# Shaping an antibody interface against sugar fermentation stimulation protein B

## The starting design and its footprint

The starting design is an antibody Fv that sits against sugar fermentation stimulation protein B, mainly through its heavy-chain complementarity-determining regions (CDRs). All structures and outcomes described here are computed predictions, not measurements. Residues are numbered sequentially along each chain, not by an antibody convention.

Target sequence: MEQKLIDWHPADIIAALRKRGTSMAAESRRSGLSSSTLANVLTRPWPKGEMIIARAIGTEPWVIWPSRYHDPITHEFIDRSKLIRKDRRRHSKA

Starting design: VH: EVKLVESGGGLVKLGGSLKLSCAASGFNFKIYFMSWVRQTPEKRLELVAAITGMMKDTYYPDTVKGLFTISRDNAKNTLYLQMSRLKSEDTALYYCTRIQFGPSGFQPFDYWGQGTSVTVSS VL: DIVLTQSTSSLSASLGDRVTITCRASQDISYSLSWYQQRPDGTVKLLIYYAKDLASGVPSRFSGSGSGTDYSLTITNLEQEDIATYFCQQNEFPYLFTFGGGTKLEIK

The two are predicted to dock like this:
Amino acid sequence: MEQKLIDWHPADIIAALRKRGTSMAAESRRSGLSSSTLANVLTRPWPKGEMIIARAIGTEPWVIWPSRYHDPITHEFIDRSKLIRKDRRRHSKA
Amino acid sequence: EVKLVESGGGLVKLGGSLKLSCAASGFNFKIYFMSWVRQTPEKRLELVAAITGMMKDTYYPDTVKGLFTISRDNAKNTLYLQMSRLKSEDTALYYCTRIQFGPSGFQPFDYWGQGTSVTVSS
Amino acid sequence: DIVLTQSTSSLSASLGDRVTITCRASQDISYSLSWYQQRPDGTVKLLIYYAKDLASGVPSRFSGSGSGTDYSLTITNLEQEDIATYFCQQNEFPYLFTFGGGTKLEIK
């Protein structure tokens, strides 16, 4: 298993949510966002959105998106979930 | 090299308790899901418990829910299984296993320890 | 829970033979199946993941195939070290991971 930085396919993420009795849109609304906003996580890095999805599925963000949580050259783990509280609480610009 | 070493097995009386340990090395333990798998005297393999990495969410089959507790110490790279109210059907060889990240939600058990034996006697 | 059935519990073959071990799932598991080798000394090794992909260091005489509910492990050119029990396992999160009953392979 040489390619451990392979992210889940978006279809598998959607299916995993359905098996838990929920959906991308429902989780987006439950989080105070518009129905379509959480889907942005499927196309670009967004630590808060990644955590919302991972918790709804019952896993961790770096399981679903290993490429977003590892250095692409060294393959060392980068815990981007630590950025969520700090950035959101201070209303910092992206 | 990935290495998993179980310990803490032994002979225990019906209704007793036992705590198993698994020392892990050679990988970033805290981000890997881990599990305990047992092999019964009839040679059947059963998942006993699984635990996520840093969030430490736990999963149990109904047969052991409320009786066994999986836990981990990520600072010590150690996985645990606390077993309580042991029954004769809990007699087995207990393996520590690592759960690998796979694409599409697929998660094979890519490394296994040698196992530690638990015998429950009346 | 997903039930996996290995219909053959034991099987004898000769050195050099080709053998096939089957595993049937109670529902479509979409290739989320692994094969494990347990040697007589109790050591367990991942052979095949995602139904058909060889794990690192596994000889090419092992292969996996199947889809949907029906999967198989094929061993060609059987060697003495292939004496083992072979287990299938479904690995589709969020289902609890379940194992087949095992198929013991003996060399006559």

At the centre of the site is the target loop from Gly58 to Glu60. In CDR-H2, Gly53, Met54 and Met55 form backbone hydrogen bonds with target Glu60, while the methionines cover nearby helical residues. In CDR-H1, Phe33 rests on target Thr59, Glu60 and Val63, and Ile31 meets target Phe77.

CDR-H3 places Gln100, Phe101 and Pro103 against target Met1, Val63 and Ile6 respectively, and its Ser104 hydrogen-bonds to target Asp12. From CDR-L3, Phe93 covers target Ile57 and Thr59, and Glu92 forms a salt bridge with target Lys19.

## The loops around target Thr59 and Glu60

Heavy-chain Phe33Pro with light-chain Phe93Gly is predicted to render the binder less potent than its parent, the starting design. The edits remove the aromatic rings around target Thr59, and proline may also distort CDR-H1. The variant cannot be placed reliably on the target, so its new contacts are unknown.

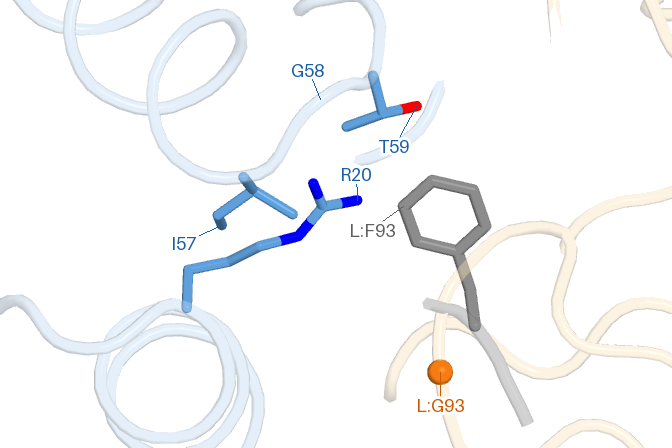
Light-chain Phe93Gly, overlaid on the parent's pose near target Arg20, Ile57, Gly58 and Thr59, with the old side chain gray, the new one orange and target residues blue. In every panel, a dashed line is a polar contact in that particular model; the discussion ignores those that don't recur across predictions.

Heavy-chain Thr52Arg with light-chain Phe93Gln seems to hurt predicted binding badly. In the parent, Thr52 of CDR-H2 only grazes target Gly58 and Glu60. Arginine could in principle pair with that glutamate, but no dependable binding geometry emerges. It may be too long for the space, while glutamine would offer target Ile57 a poorer hydrophobic partner.

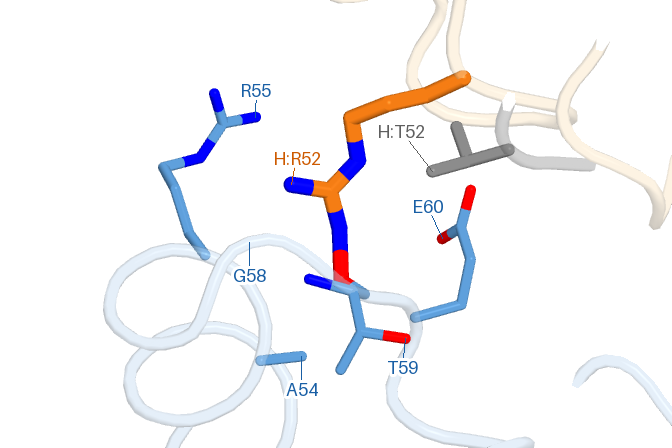
Heavy-chain Thr52Arg beside target Arg55, Gly58, Thr59 and Glu60.

Binding after heavy-chain Met54Tyr and Pro103Leu is predicted to be weaker. The first edit replaces a flexible side chain against target Trp62 with a rigid ring, and the second removes a proline that contacts target Ile6 and may brace CDR-H3. Either could spoil the fit, although the variant's placement is too uncertain to tell.

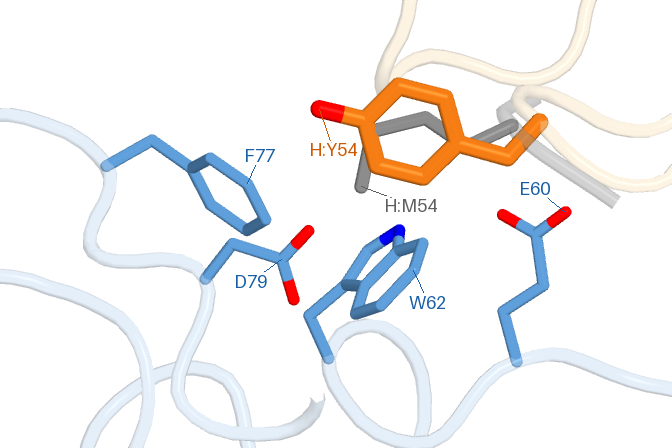
Heavy-chain Met54Tyr near target Glu60, Trp62, Phe77 and Asp79.

If heavy-chain Tyr59Leu and Gln107Val are introduced, the target is expected to find the antibody a far looser partner. Tyr59 of CDR-H2 has no persistent target contact here, and Gln107 of CDR-H3 merely brushes target Val63. These sparse contacts do not explain the loss, and the variant has no reliable pose to inspect.

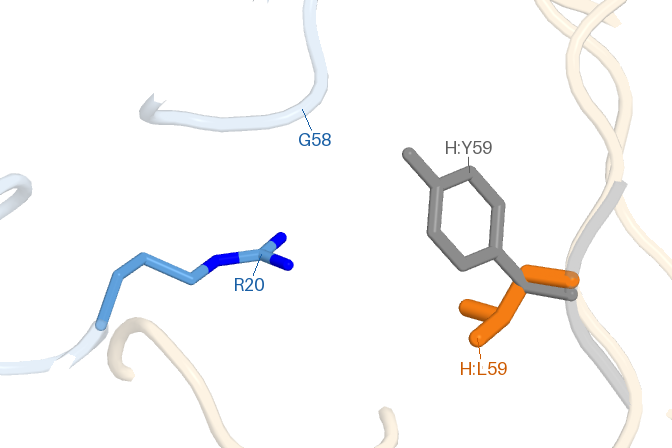
Heavy-chain Tyr59Leu, overlaid on the parent's pose, with target Arg20 and Gly58.

## The surface around target Trp62 and Val63

Heavy-chain Ile31Phe with light-chain Tyr95Arg gives a binder predicted to be on par with the parent. The phenylalanine keeps target Phe77 and reaches Trp62 and His70, while the CDR-L3 arginine, like the tyrosine before it, finds no steady partner. The pose shifts, moving heavy-chain Phe101 from target Val63 to Gly58 and Thr59 and separating heavy-chain Pro103 from target Ile6. Gains and losses appear to cancel, and the starting design remains the parent.

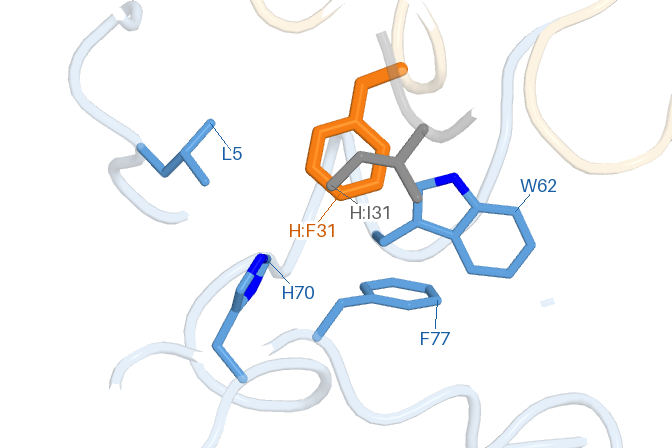
Heavy-chain Ile31Phe among target Leu5, Trp62, His70 and Phe77.

Heavy-chain Met55Leu with Asp110Trp may, by prediction, render the binder more potent. Leucine keeps the backbone hydrogen bond and packing at target Glu60, though it lacks methionine's contacts with target Met51 and Arg55 in this model. In CDR-H3, an aspartate that scarcely reaches target Met1 becomes a broad indole lying against target Gln3. Heavy-chain Ile31 also gains target Trp62, while light-chain Phe93 loses target Thr59. Added burial is a plausible cause, but the edits cannot be credited separately. Both are carried forward.

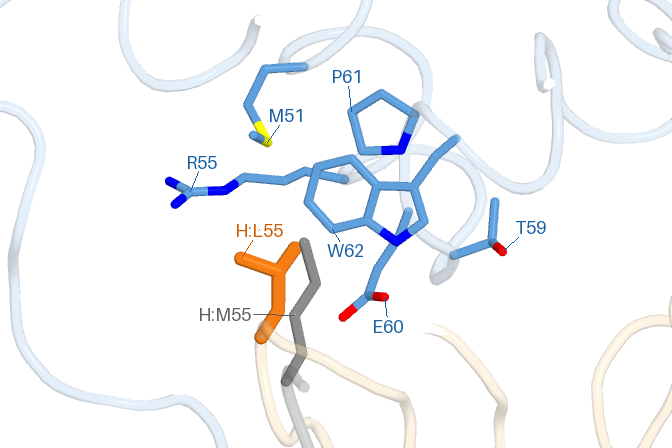
Heavy-chain Met55Leu beside target Met51, Arg55, Glu60 and Trp62.

Heavy-chain Phe33Tyr with Pro103Val appears to damage modelled binding severely. Tyrosine adds a hydroxyl to a ring already set against target Thr59, Glu60 and Val63, where it may be hard to accommodate. Valine replaces the proline beside target Ile6, possibly loosening CDR-H3. No trustworthy pose is available to distinguish these explanations.

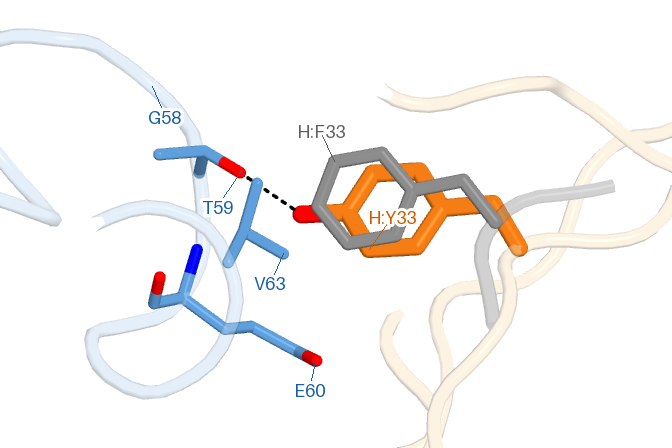
Heavy-chain Phe33Tyr near target Gly58, Thr59, Glu60 and Val63.

Binding after heavy-chain Phe33Ala and Phe101Trp is computed to be stronger. Alanine gives up the CDR-H1 contacts with target Thr59, Glu60 and Val63. The CDR-H3 tryptophan, however, retains target Trp8 and Val63, which phenylalanine touches in the parent, and extends to Ile57 and Thr59. Light-chain Phe93 loses target Ile57, while light-chain Glu92 gains a backbone hydrogen bond and a salt bridge with target Lys19. Shrinking one side chain may make room for enlarging the other. This variant becomes the parent.

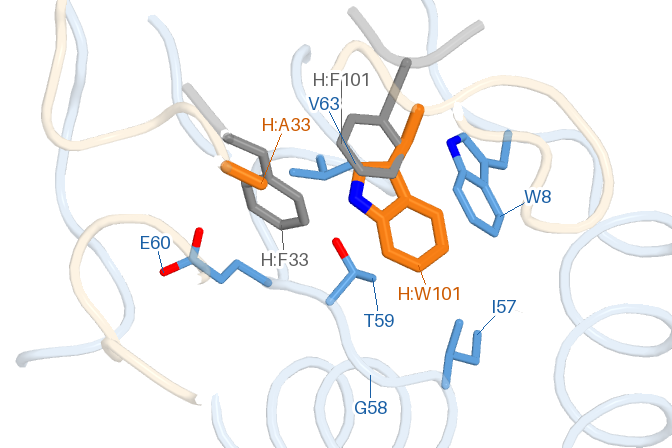
Heavy-chain Phe101Trp and Phe33Ala with target Trp8, Ile57, Thr59, Glu60 and Val63.

With heavy-chain Phe27Ser and Ile31Val engineered into CDR-H1, the antibody is predicted to be a much looser partner. Serine loses a glancing contact with target Glu2. The shorter valine keeps target Phe77 and a backbone hydrogen bond to Trp62, but no longer packs against that tryptophan. Heavy-chain Trp101 also withdraws from target Ile57 and Thr59, suggesting that the disturbance spreads beyond the edited loop.

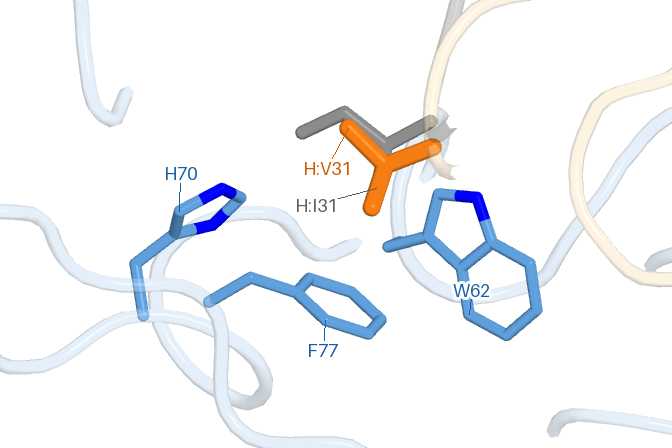
Heavy-chain Ile31Val beside target Trp62, His70 and Phe77.

## The turns of CDR-H2 and CDR-H3

Heavy-chain Gly53Tyr with Gly102Ile yields what is predicted to be a far poorer binder. In the parent, the first glycine makes a backbone hydrogen bond with target Glu60, and the second lies just within reach of target Trp8. Glycine permits close approaches and unusual backbone angles that bulky residues may prevent, although the variant's position on the target is unresolved.

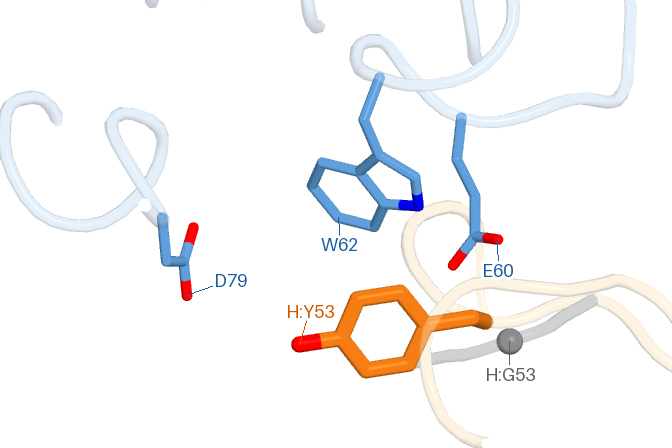
Heavy-chain Gly53Tyr, overlaid on the parent's pose, near target Glu60, Trp62 and Asp79.

Heavy-chain Ser104Glu alone is expected to make the binder less potent. This CDR-H3 serine hydrogen-bonds to Asp12 on a target helix, whereas glutamate makes only marginal contact. The likely reason is that a small hydrogen-bond donor has become a longer, negatively charged side chain facing another carboxylate.

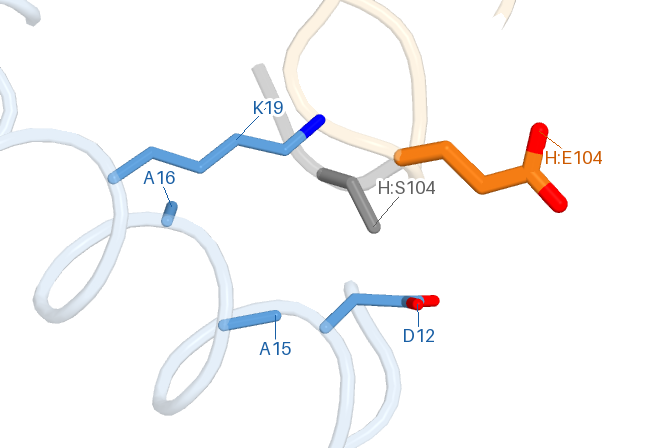
Heavy-chain Ser104Glu beside target Asp12, Ala15, Ala16 and Lys19.

## The light-chain margin

Light-chain Leu96Ile seems to help predicted binding. Neither residue makes lasting contact with the target from this CDR-L3 position. Elsewhere, heavy-chain Ser104 gains a backbone hydrogen bond with target Lys19, while hydrogen bonds from heavy-chain Ile31 to target Trp62 and from heavy-chain Tyr59 to target Gly58 disappear. The contacts do not clearly explain the improvement, though the altered branching may adjust neighbouring loops. The edit is carried forward.

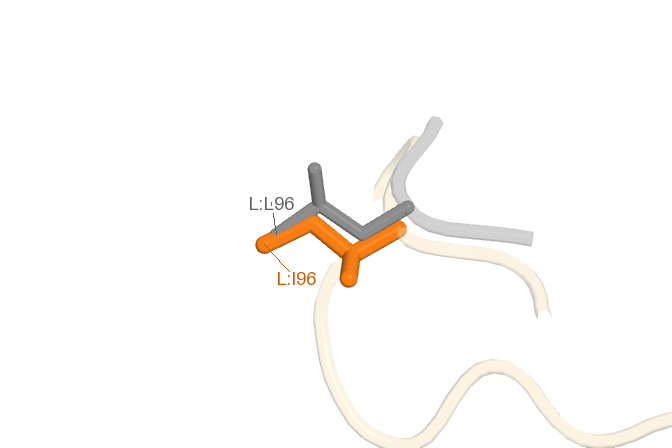
Light-chain Leu96Ile, with no target residue close enough to be drawn.

Binding after light-chain Tyr49Phe is modelled as about the same. Either ring at this framework position only skims target Gln3, so the hydroxyl appears to contribute little. The parent keeps its tyrosine.

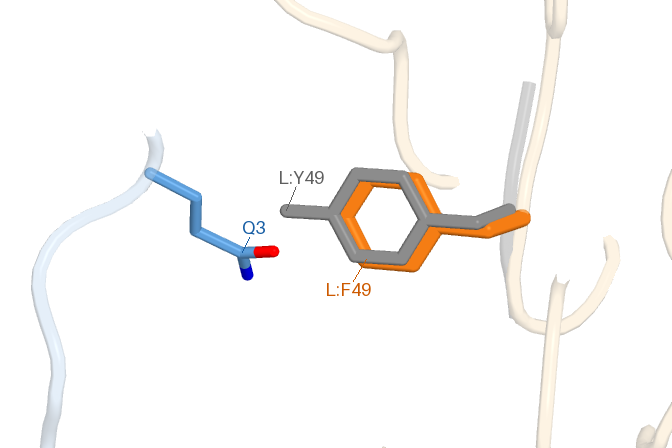
Light-chain Tyr49Phe near target Gln3.

## Polar contacts and the packing around them

If heavy-chain Gly53Ser and Asp57Ser are built into CDR-H2, the target is predicted to find the antibody a far looser partner. Heavy-chain Ser53 preserves the backbone hydrogen bond with target Glu60 and adds a side-chain bond. However, removing the aspartate abolishes the parent's salt bridge with target Arg55, and heavy-chain Ile31, Thr52 and Leu55 lose packing against target Trp62, Glu60 and Arg55 respectively. The new hydrogen bond apparently cannot repay these losses.

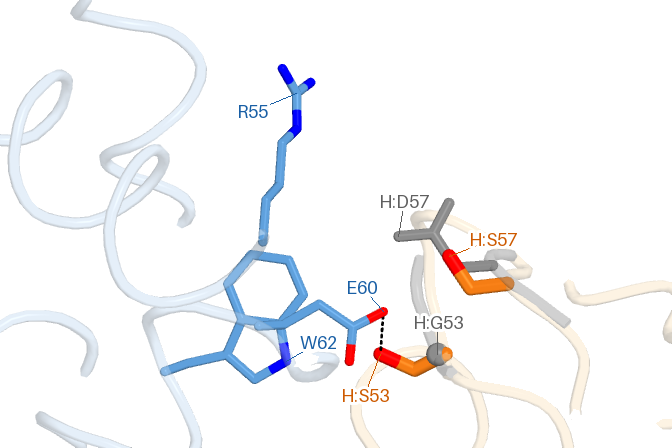
Heavy-chain Gly53Ser and Asp57Ser with target Arg55, Glu60 and Trp62.

Heavy-chain Trp110Leu with light-chain Tyr95Lys makes a binder expected to be poorer than the parent. Leucine trades the indole's contact with target Gln3 for a faint one with Met1. In this parent, light-chain Tyr95 lies against target Gly58 and hydrogen-bonds to its backbone, whereas lysine only approaches the like-charged target Lys19. The pose shifts, and heavy-chain Trp101 leaves target Trp8 for Trp62 and Pro66. The tyrosine was not engaged when arginine replaced it earlier, so it may matter more now, though either edit could be responsible.

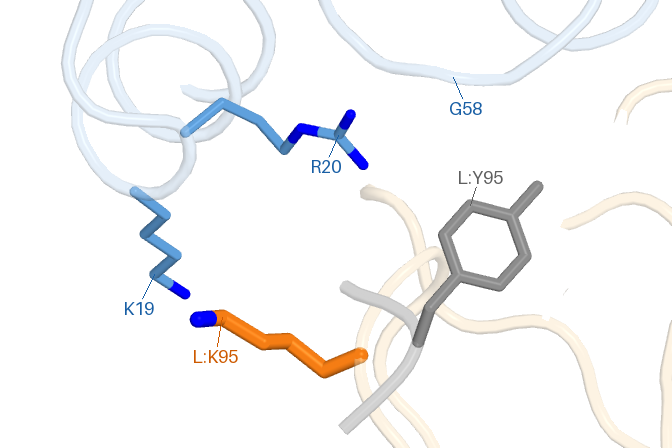
Light-chain Tyr95Lys near target Lys19, Arg20 and Gly58.

Heavy-chain Ser104Gly is predicted to leave the binder less potent. Serine bonds to target Asp12 through its side chain and makes backbone hydrogen bonds with target Asp12 and Lys19, while glycine retains only a light touch on Asp12. Since glutamate also weakens predicted binding, the small hydroxyl-bearing side chain itself appears useful.

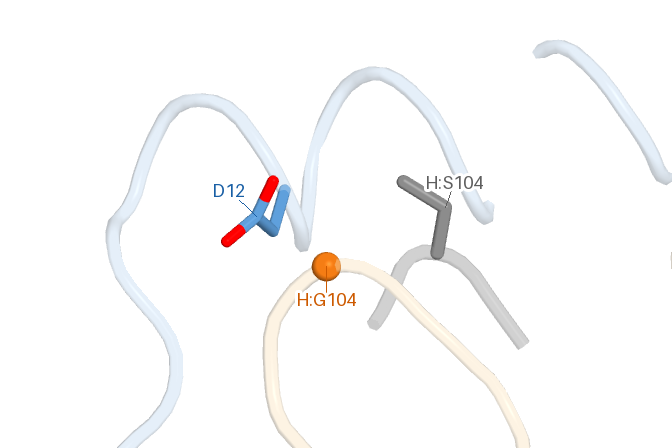
Heavy-chain Ser104Gly beside target Asp12, with the parent overlaid on the variant's pose.

Heavy-chain Met54Trp with Asp57Gln seems to harm computed binding greatly. The methionine fits against target Trp62 and Phe77, where an indole may be too large, and neutral glutamine cannot reproduce the salt bridge with target Arg55. Both explanations rest on the parent's contacts, because the variant adopts no well-defined pose.

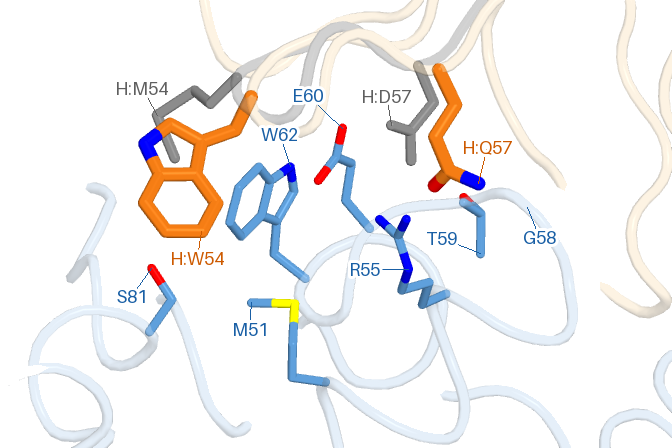
Heavy-chain Met54Trp and Asp57Gln near target Met51, Arg55, Glu60 and Trp62.

Binding after heavy-chain Leu55Met and Trp101His is predicted to be far weaker. In this parent, the leucine contacts target Met51, Arg55, Glu60 and Trp62, and methionine preserves all but Trp62. Histidine keeps target Val63 and the hydrogen bond to Thr59, but loses the indole's packing across target Trp8, Ile57, Gly58 and Thr59. Heavy-chain Ser104 also loses its backbone hydrogen bonds. The smaller, more polar ring is a plausible cause, although it is not tested alone.

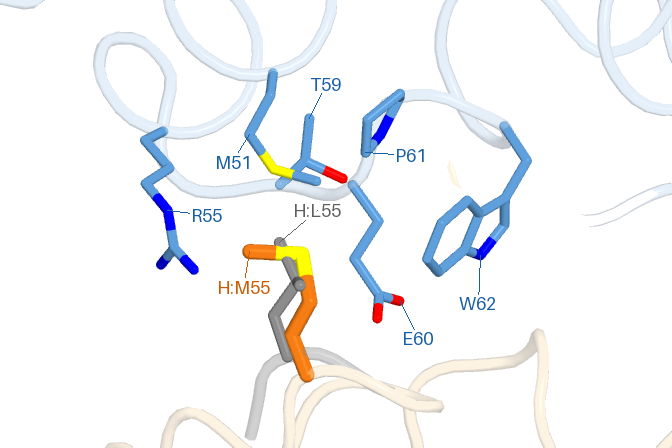
Heavy-chain Leu55Met beside target Met51, Arg55, Glu60 and Trp62.

## The interface as a whole

The best design carries heavy-chain Phe33Ala, Met55Leu, Phe101Trp and Asp110Trp together with light-chain Leu96Ile. It is predicted to bind far better than the starting design, and its interface is modelled with confidence.

Final design: VH: EVKLVESGGGLVKLGGSLKLSCAASGFNFKIYAMSWVRQTPEKRLELVAAITGMLKDTYYPDTVKGLFTISRDNAKNTLYLQMSRLKSEDTALYYCTRIQWGPSGFQPFWYWGQGTSVTVSS VL: DIVLTQSTSSLSASLGDRVTITCRASQDISYSLSWYQQRPDGTVKLLIYYAKDLASGVPSRFSGSGSGTDYSLTITNLEQEDIATYFCQQNEFPYIFTFGGGTKLEIK

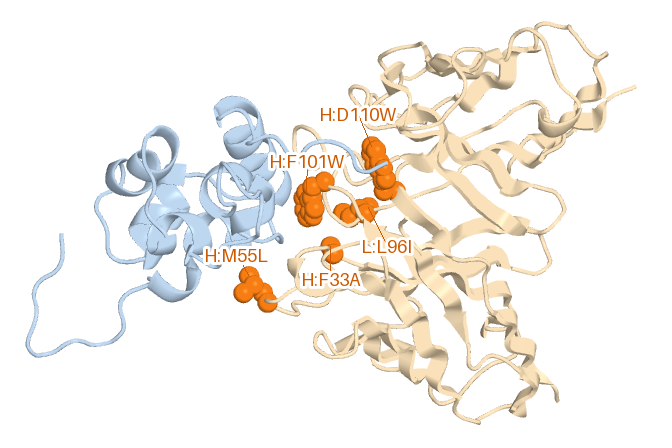
The whole final complex, with the target pale blue, the binder pale orange and side chains that differ from the start as orange spheres.

The predictions favor a broad aromatic surface at the centre of this site: tryptophan at heavy-chain 101, accompanied by alanine at 33, spanning target Trp8, Ile57 to Thr59, and Val63. Beside it, they favor a CDR-H2 backbone bonded to target Glu60, with glycine at heavy-chain 53. Medium-sized hydrophobic side chains at heavy-chain 31, 54 and 55 cover the patch around target Trp62 and Phe77.

Around this core, the favored partners are heavy-chain Ser104 for target Asp12, heavy-chain Asp57 for target Arg55, and light-chain Glu92 for target Lys19. Of these, only the serine is supported by isolated edits, and the glutamate is never varied. Aromatic residues at heavy-chain 110 and light-chain 95 meet target Gln3 and Gly58, and isoleucine at light-chain 96 appears to help indirectly.

The predictions disfavor replacing heavy-chain Ser104 with glutamate or glycine. With the caution that the evidence comes from paired edits, they also argue against adding bulk at heavy-chain 52 to 54 or 102, replacing heavy-chain Pro103, neutralizing heavy-chain Asp57, and shrinking the side chains at heavy-chain 27, 31, 101 and 110 or light-chain 93.